The starting design is an 83-residue minibinder, one strand and three helices of which lie against its target, a recombinase from Flavobacteriaceae (possibly a single domain of it).

Target: MKLNILYTINKYKENSKGLCYITCRLTYLKKRKQFSTGIFINPLFWNSKKQQAEPLEPDVNYIKTQLSLIRQDLNQAFLFLQVKGTPFTVLDIYKKHKGEASALYLYTLYVDGKRIDTKRMIVE

Starting design: MFEFEIFYDKNGLRIKDISNNNAEYIIPKISYEKAMKFVEIFGYFLKSLGENSANPSAEIENFLEDMVYFGGSPEKLYERYKR

Backbone model:
């Protein structure tokens, strides 16, 4: 069974600089996982058919290189899991690509100089 | 680890990104109600980011810049960043 990798943008969700982030959609065994690449592009210069940035995009070479490296790493994660020989899902492919490190997010809220809240989020 | 300090007072809403050289993002002259809405949206963003991003540092910086840009409308920020 094959891993499908598709890059997409939502041109209606431009940031304050007029850029959209590129989302990666993984499909494996009829299940999907989407994640943000963290790469931003002018939506006018995204070619969804060719799956790449157009030459007029100022960061065209960087974007093309980064998307190629992501695709390569995802395919390597897929190969690793196939060789391991146990059943796996599209989520396992994403987790292998992302890495095992838990994300810890912490903020402390102060109102008029007084600490009133601390939020701690652990995401695996 | 990503760590932030958030301050609200007479000078407005200020978020300090401790993990990014203490960079500060400021919305002056904002009501308490709107400021707390921005904080709520920031919390949802961070949770979503941890589940769905391979490059959280770049997205956090972009989010905080957009928060300043949308300082008059938490609703527009939410619509931009909801998954």
């Amino acid at each position: 069974m094959k891993l499908n990798i598709l890059y997409t943008i939502n041109k209606y969700k431009e940031n304050s600089k007029g850029l959209c982030y590129i989302t990666c959609r993984l499909t494996y065994l009829k299940k999907r996982k989407q994640f943000s690449t963290g790469i931003f592009i002018n939506p006018l210069f995204w070619n969804s058919k060719k799956q790449q940035a157009e030459p007029l995009e100022p960061d065209v070479n960087y974007i093309k290189t980064q998307l190629s490296l992501i695709r390569q790493d995802l395919n390597q994660a897929f190969l690793f899991l196939q060789v391991k020989g146990t059943p796996f899902t599209v989520l396992d492919i994403y987790k292998k690509h992302k890495g095992e490190a838990s994300a810890l997010y912490l903020y402390t809220l102060y109102v008029d100089g007084k600490r009133i809240d601390t939020k701690r989020m652990i995401v695996e | 680890m990503f760590e932030f300090e958030i301050f609200y007072d007479k000078n407005g809403l200020r978020i300090k990104d401790i993990s990014n050289n203490n960079a500060e993002y400021i919305i002056p002259k904002i009501s308490y109600e709107k400021a707390m809405k921005f904080v709520e949206i920031f919390g949802y963003f961070l949770k979503s980011l941890g589940e769905n991003s391979a490059n959280p540092s770049a997205e956090i910086e972009n989010f905080l810049e957009d928060m300043v840009y949308f300082g008059g409308s938490p609703e527009k920020l939410y619509e931009r960043y909801k998954r």

The binder's first strand pairs backbone to backbone with the target's L104 to D112, and its first helix rests on side chains from that stretch. Binder N52 and A54 hold target S36, while the second and third helices reach the target's K13 to K17 loop. All structures and outcomes here come from computation, so real binding may differ.

Where does N52D belong: stronger binder, weaker binder, or no change? No change is predicted. At the end of the binder's first helix, a hydrogen bond to target K33 becomes a salt bridge, and the backbone bond to S36 remains. The added charge brings no evident benefit, so N52 stays.

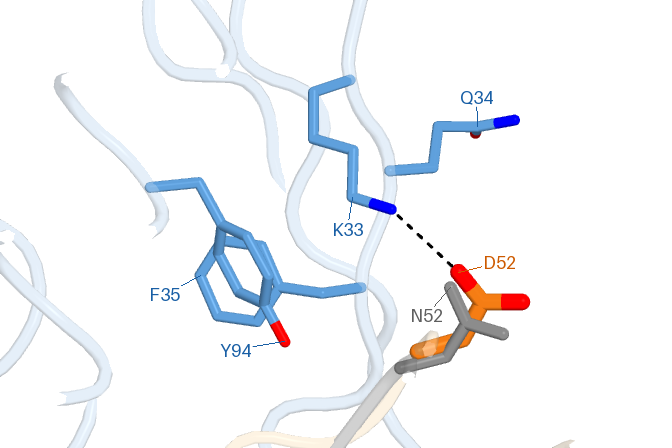
N52D beside target K33, F35 and Y94, with the old side chain gray, the new one orange and target residues blue. The close-ups each come from a single predicted structure, whose polar contacts are dashed; the discussion ignores those that don't recur across predictions.

Is binding worse or better with Y8F? Neither, by prediction. Both rings pack against target V111, and the strand's backbone still bonds to Y110 and D112. The hydroxyl looks dispensable, but the incumbent, our best design so far, stands.

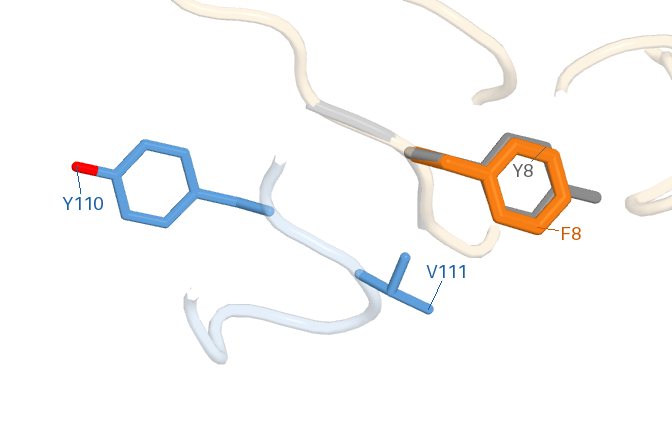
Y8F with target Y110 and V111.

Does L46F/D66N damage the interface? Yes, predicted binding suffers severely, and the complex can no longer be modelled reliably. Binder L46 had nestled against target Y105 and M121, while D66 hydrogen-bonded to the backbone and side chain of S16. Crowding from the ring or loss of the charge could be responsible; this trial cannot separate them.

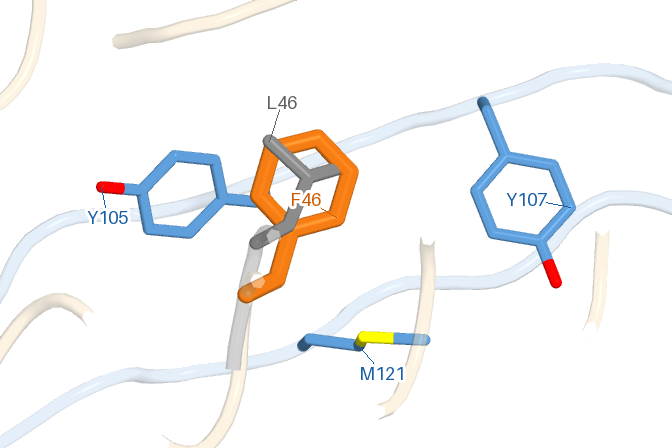
L46F with target Y105, Y107 and M121.

Would you call Y8V a gain or a loss? Seemingly a wash in the model, so it is not kept. Valine retains the backbone bonds but gives up the packing on target V111. Binder Y32 picks up contacts with D112, which may compensate.

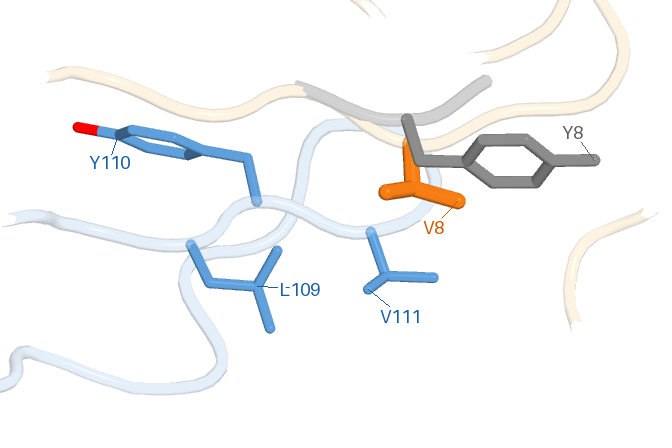
Y8V with target L109, Y110 and V111.

Which label fits G50S: gain, loss, or neutral? Neutral, as computed. In the binder's first helix, glycine's backbone bond to target K98 gives way to serine resting against Y105 and V123. The exchange appears even, and glycine stays.

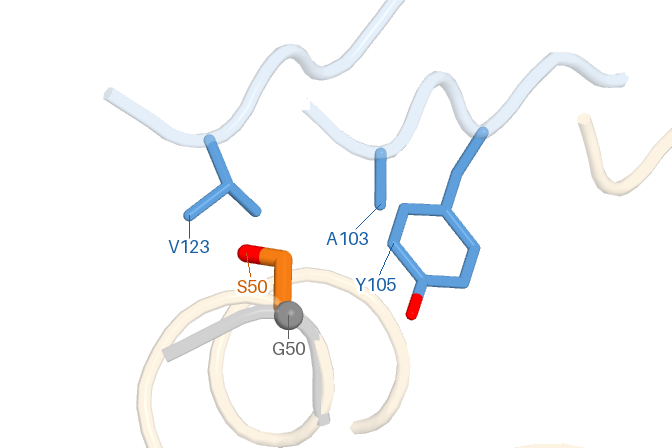
G50S with target A103, Y105 and V123.

Does L49I make a stronger binder, a weaker one, or no difference? A stronger binder is predicted, and it becomes the incumbent. Leucine in the first helix packed against target Y105, whereas isoleucine only grazes it. The contacts do not explain this improvement.

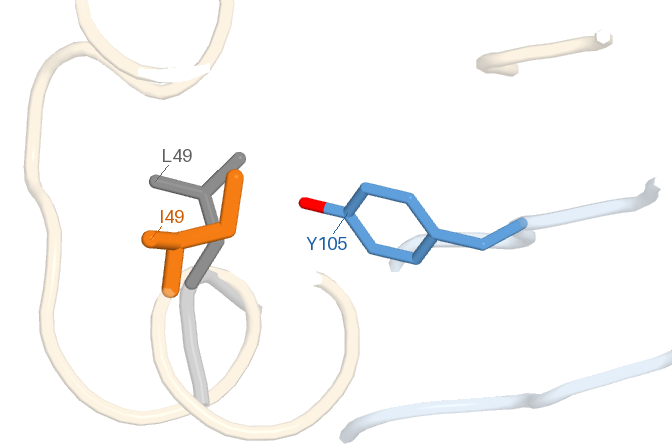
L49I with target Y105.

With I49 in place, is binding worse or better with Y8F? Predicted binding is again unchanged. The backbone bonds to target Y110 and D112 persist, as does the packing on V111, and the incumbent keeps its tyrosine.

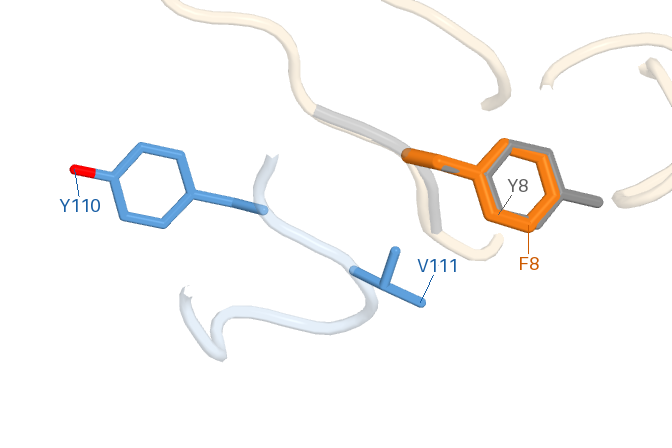
Y8F beside target Y110 and V111.

Can you tell whether Y8H/Y69L harms the interface? Yes, binding is expected to suffer. Histidine keeps the strand pairing but loses target V111. In the second helix, leucine scarcely reaches S16, where tyrosine had packed, and binder D66 loses its packing on N15. Since Y8V gave up V111 harmlessly, suspicion falls on Y69L, though neither mutation is isolated.

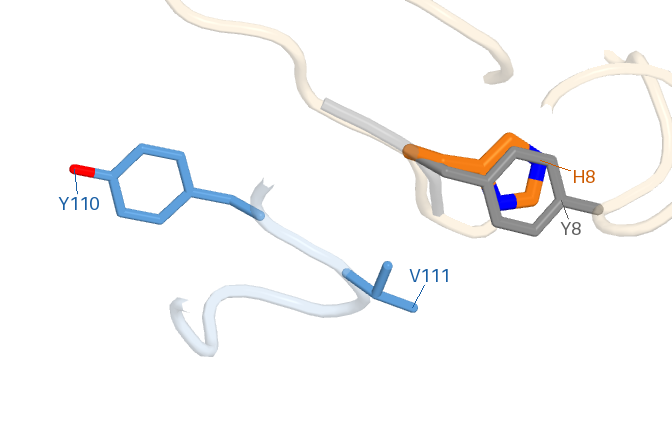
Y8H with target Y110 and V111.

In your view, is I6N a gain or a loss? Seemingly neither, in the prediction. Asparagine preserves the strand pairing and the packing on target Y107 and L109, and adds a hydrogen bond to the T108 backbone. That bond may offset the cost of a polar group among hydrophobic neighbors. Isoleucine stays.

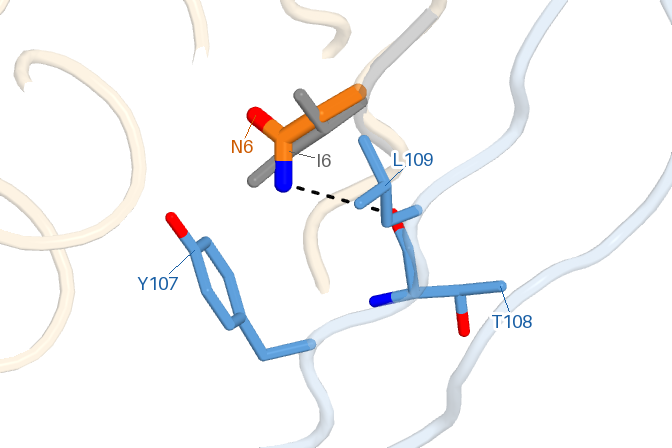
I6N with target Y107, T108 and L109.

How would you label P56I: gain, loss, or neutral? A predicted loss. Proline in the second helix only brushes target Y105, and isoleucine likewise skims A103 and Y105. Contacts shift elsewhere: binder V39 leaves Y107, L46 trades M121 for Y107, and K47 settles on M121. Proline's rigidity may matter more than anything it touches.

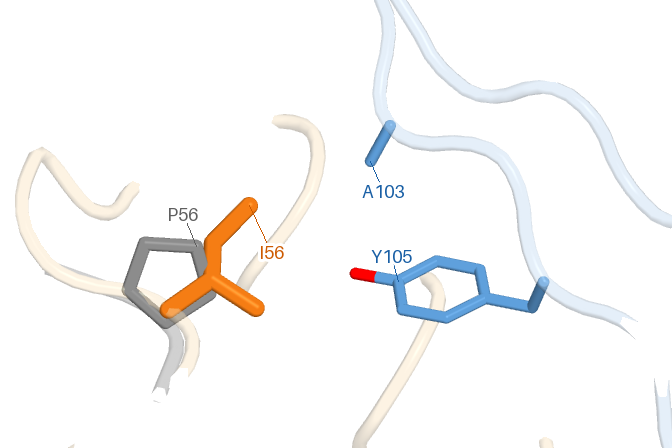
P56I with target A103 and Y105.

Which bin takes F2Y/N62E: stronger, weaker, or unchanged? Weaker, the model says. Tyrosine repeats phenylalanine's strand pairing and packing on target Y105. Glutamate in the second helix keeps the hydrogen bond to N15 and the contact with F40, and gains a salt bridge to K17, but no longer packs on N15. These modest changes give no clear cause, and neither mutation can be singled out.

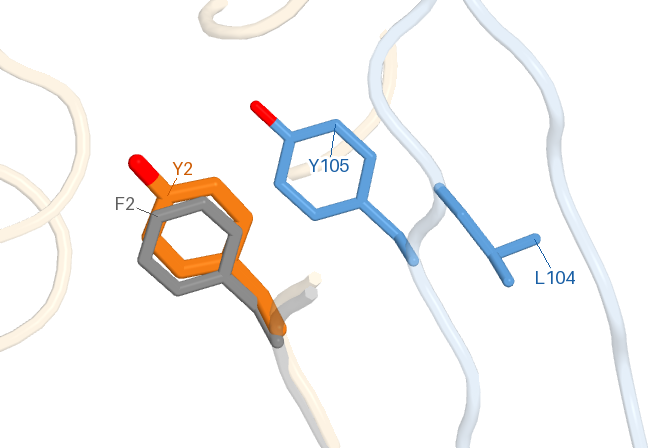
F2Y with target L104 and Y105.

Is binding better or worse with D66F? Far worse by prediction, with no dependable arrangement of the complex. Aspartate packed on target N15 and made two kinds of hydrogen bond to S16. A bulky phenyl ring can supply neither bond. Together with the earlier pair containing D66N, this suggests that the loop favors a small, charged acceptor.

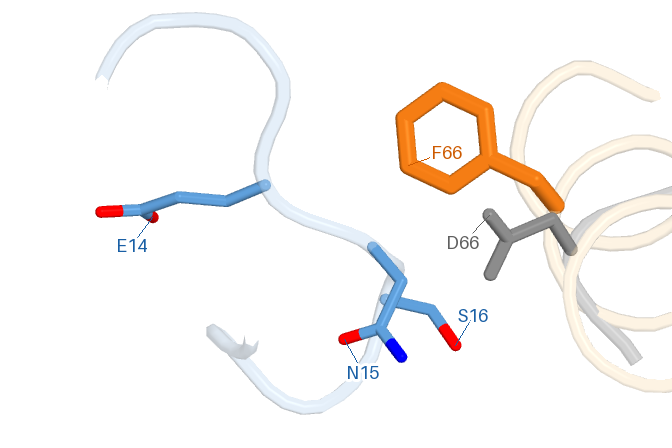
D66F with target E14, N15 and S16.

Does A54V damage the interface? No, it is predicted to benefit binding and joins the incumbent. Alanine in this binder loop touched target F35 and bonded to S36 through its backbone. Valine keeps both and also reaches T37 and K98, plausibly filling spare room with its extra methyl groups. Meanwhile, binder L46 takes over from V39 against Y107.

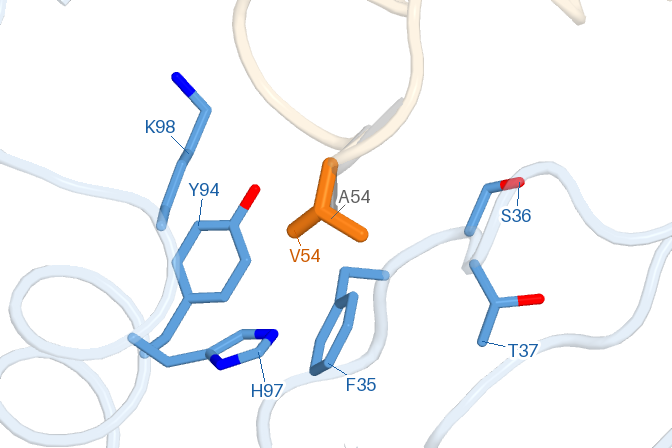
A54V amid target F35, S36, T37, Y94, H97 and K98.

Would you judge F2V/E59D a gain or a loss? A computed gain, and both mutations are carried forward. Valine maintains the strand pairing and the contact with target Y105. The shorter aspartate keeps the hydrogen bond to S36 but leaves G38, which binder A58 now covers. The backbone of binder S53 gains a bond to Y94, and V39 replaces L46 on Y107. Smaller side chains may let the binder seat better, but credit belongs to the pair.

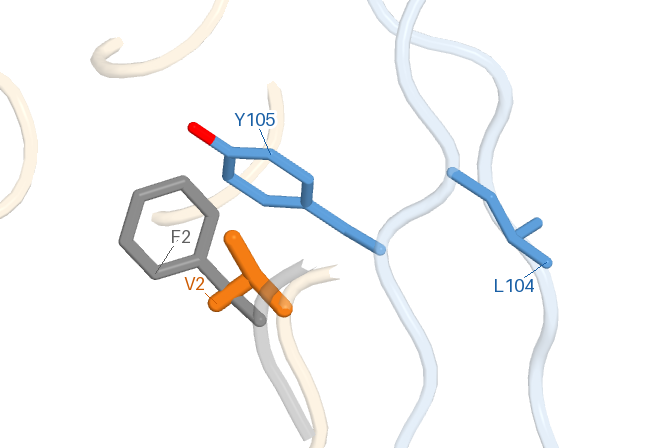
F2V with target L104 and Y105.

Is K47G a gain, a loss, or neutral? A large predicted loss, leaving the binder's placement uncertain. Lysine reached from the first helix to hydrogen-bond with the backbone of target I122. Glycine removes that link and may also loosen the helix.

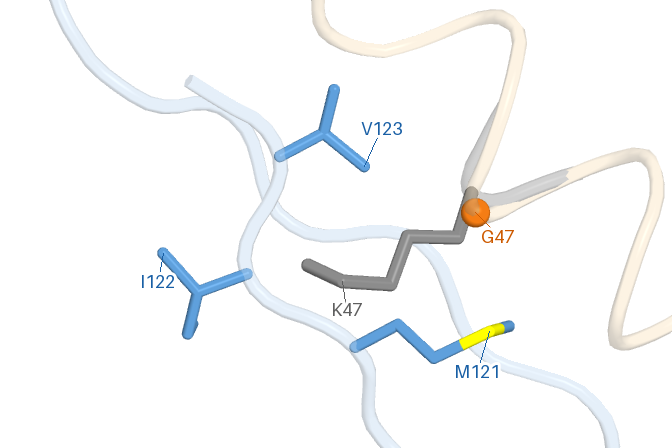
K47G laid onto the earlier design's pose, with target M121, I122 and V123.

Where would you sort G50S/N55E: stronger, weaker, or unchanged? Much weaker in the prediction, which yields no trustworthy complex. Binder G50 had a backbone bond to target K98, and N55, in the following loop, lay lightly against S36, T37 and G38. G50S alone was harmless earlier, which points toward the new glutamate or the combination, although the incumbent has changed since then.

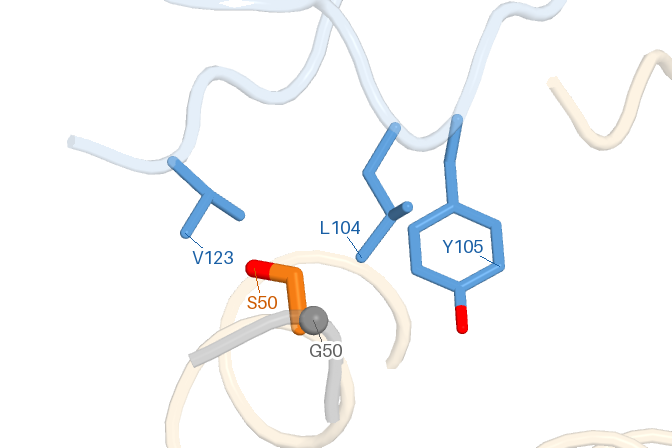
G50S with target L104, Y105 and V123.

Is binding worse or better with E51I? Far worse, as modelled. Glutamate's backbone bonded to target Y94, while isoleucine loses that bond and hardly meets V123. Binder V54, D66 and R80 also shed contacts with T37, N15 and K13, respectively. A branched residue near the helix end may shift the whole binder.

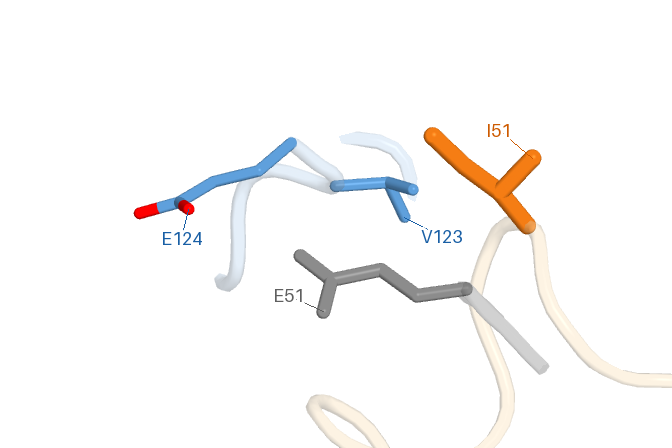
E51I, with the old binder laid onto the new pose, beside target V123 and E124.

The best design overall carries F2V/L49I/A54V/E59D. It is predicted to bind far better than the start, with a confidently modelled interface.

Final design: MVEFEIFYDKNGLRIKDISNNNAEYIIPKISYEKAMKFVEIFGYFLKSIGENSVNPSADIENFLEDMVYFGGSPEKLYERYKR

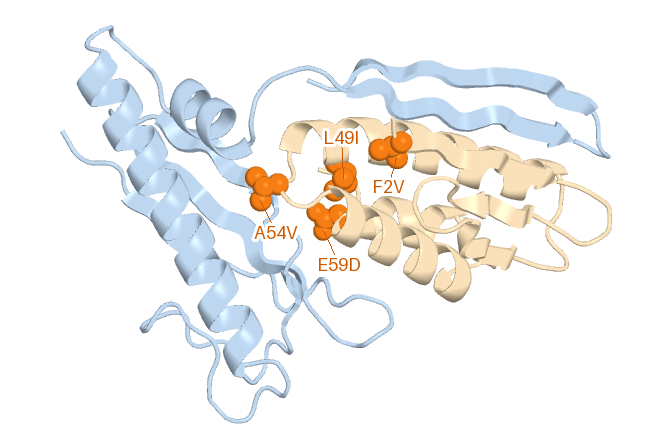
The final complex, with the target pale blue, the binder pale orange and side chains that differ from the start as orange spheres.

What, then, does this target want? The predictions favor a binder strand paired along target L104 to D112, backed by hydrophobic residues such as binder V39 and L46. The pairing uses the backbone, which may be why binder positions 6 and 8 tolerate quite different side chains.

Around target F35 to G38, the predictions favor valine at binder position 54 and a hydrogen-bonding side chain at 59, where aspartate helps in company with V2. In the first helix they favor isoleucine at 49, lysine at 47 to reach the target backbone, and glutamate at 51. Against the target's N15 and S16, they favor aspartate at 66, with N62 and Y69 retained on less direct evidence.

They argue against a bulky ring at 66, glycine at 47, and isoleucine at 51 or 56, and they counsel caution with F46, N66 and E55, each seen only in a pair. Extra salt bridges bring no predicted gain in these trials, so the better prospect seems to be filling small gaps while preserving the existing hydrogen bonds.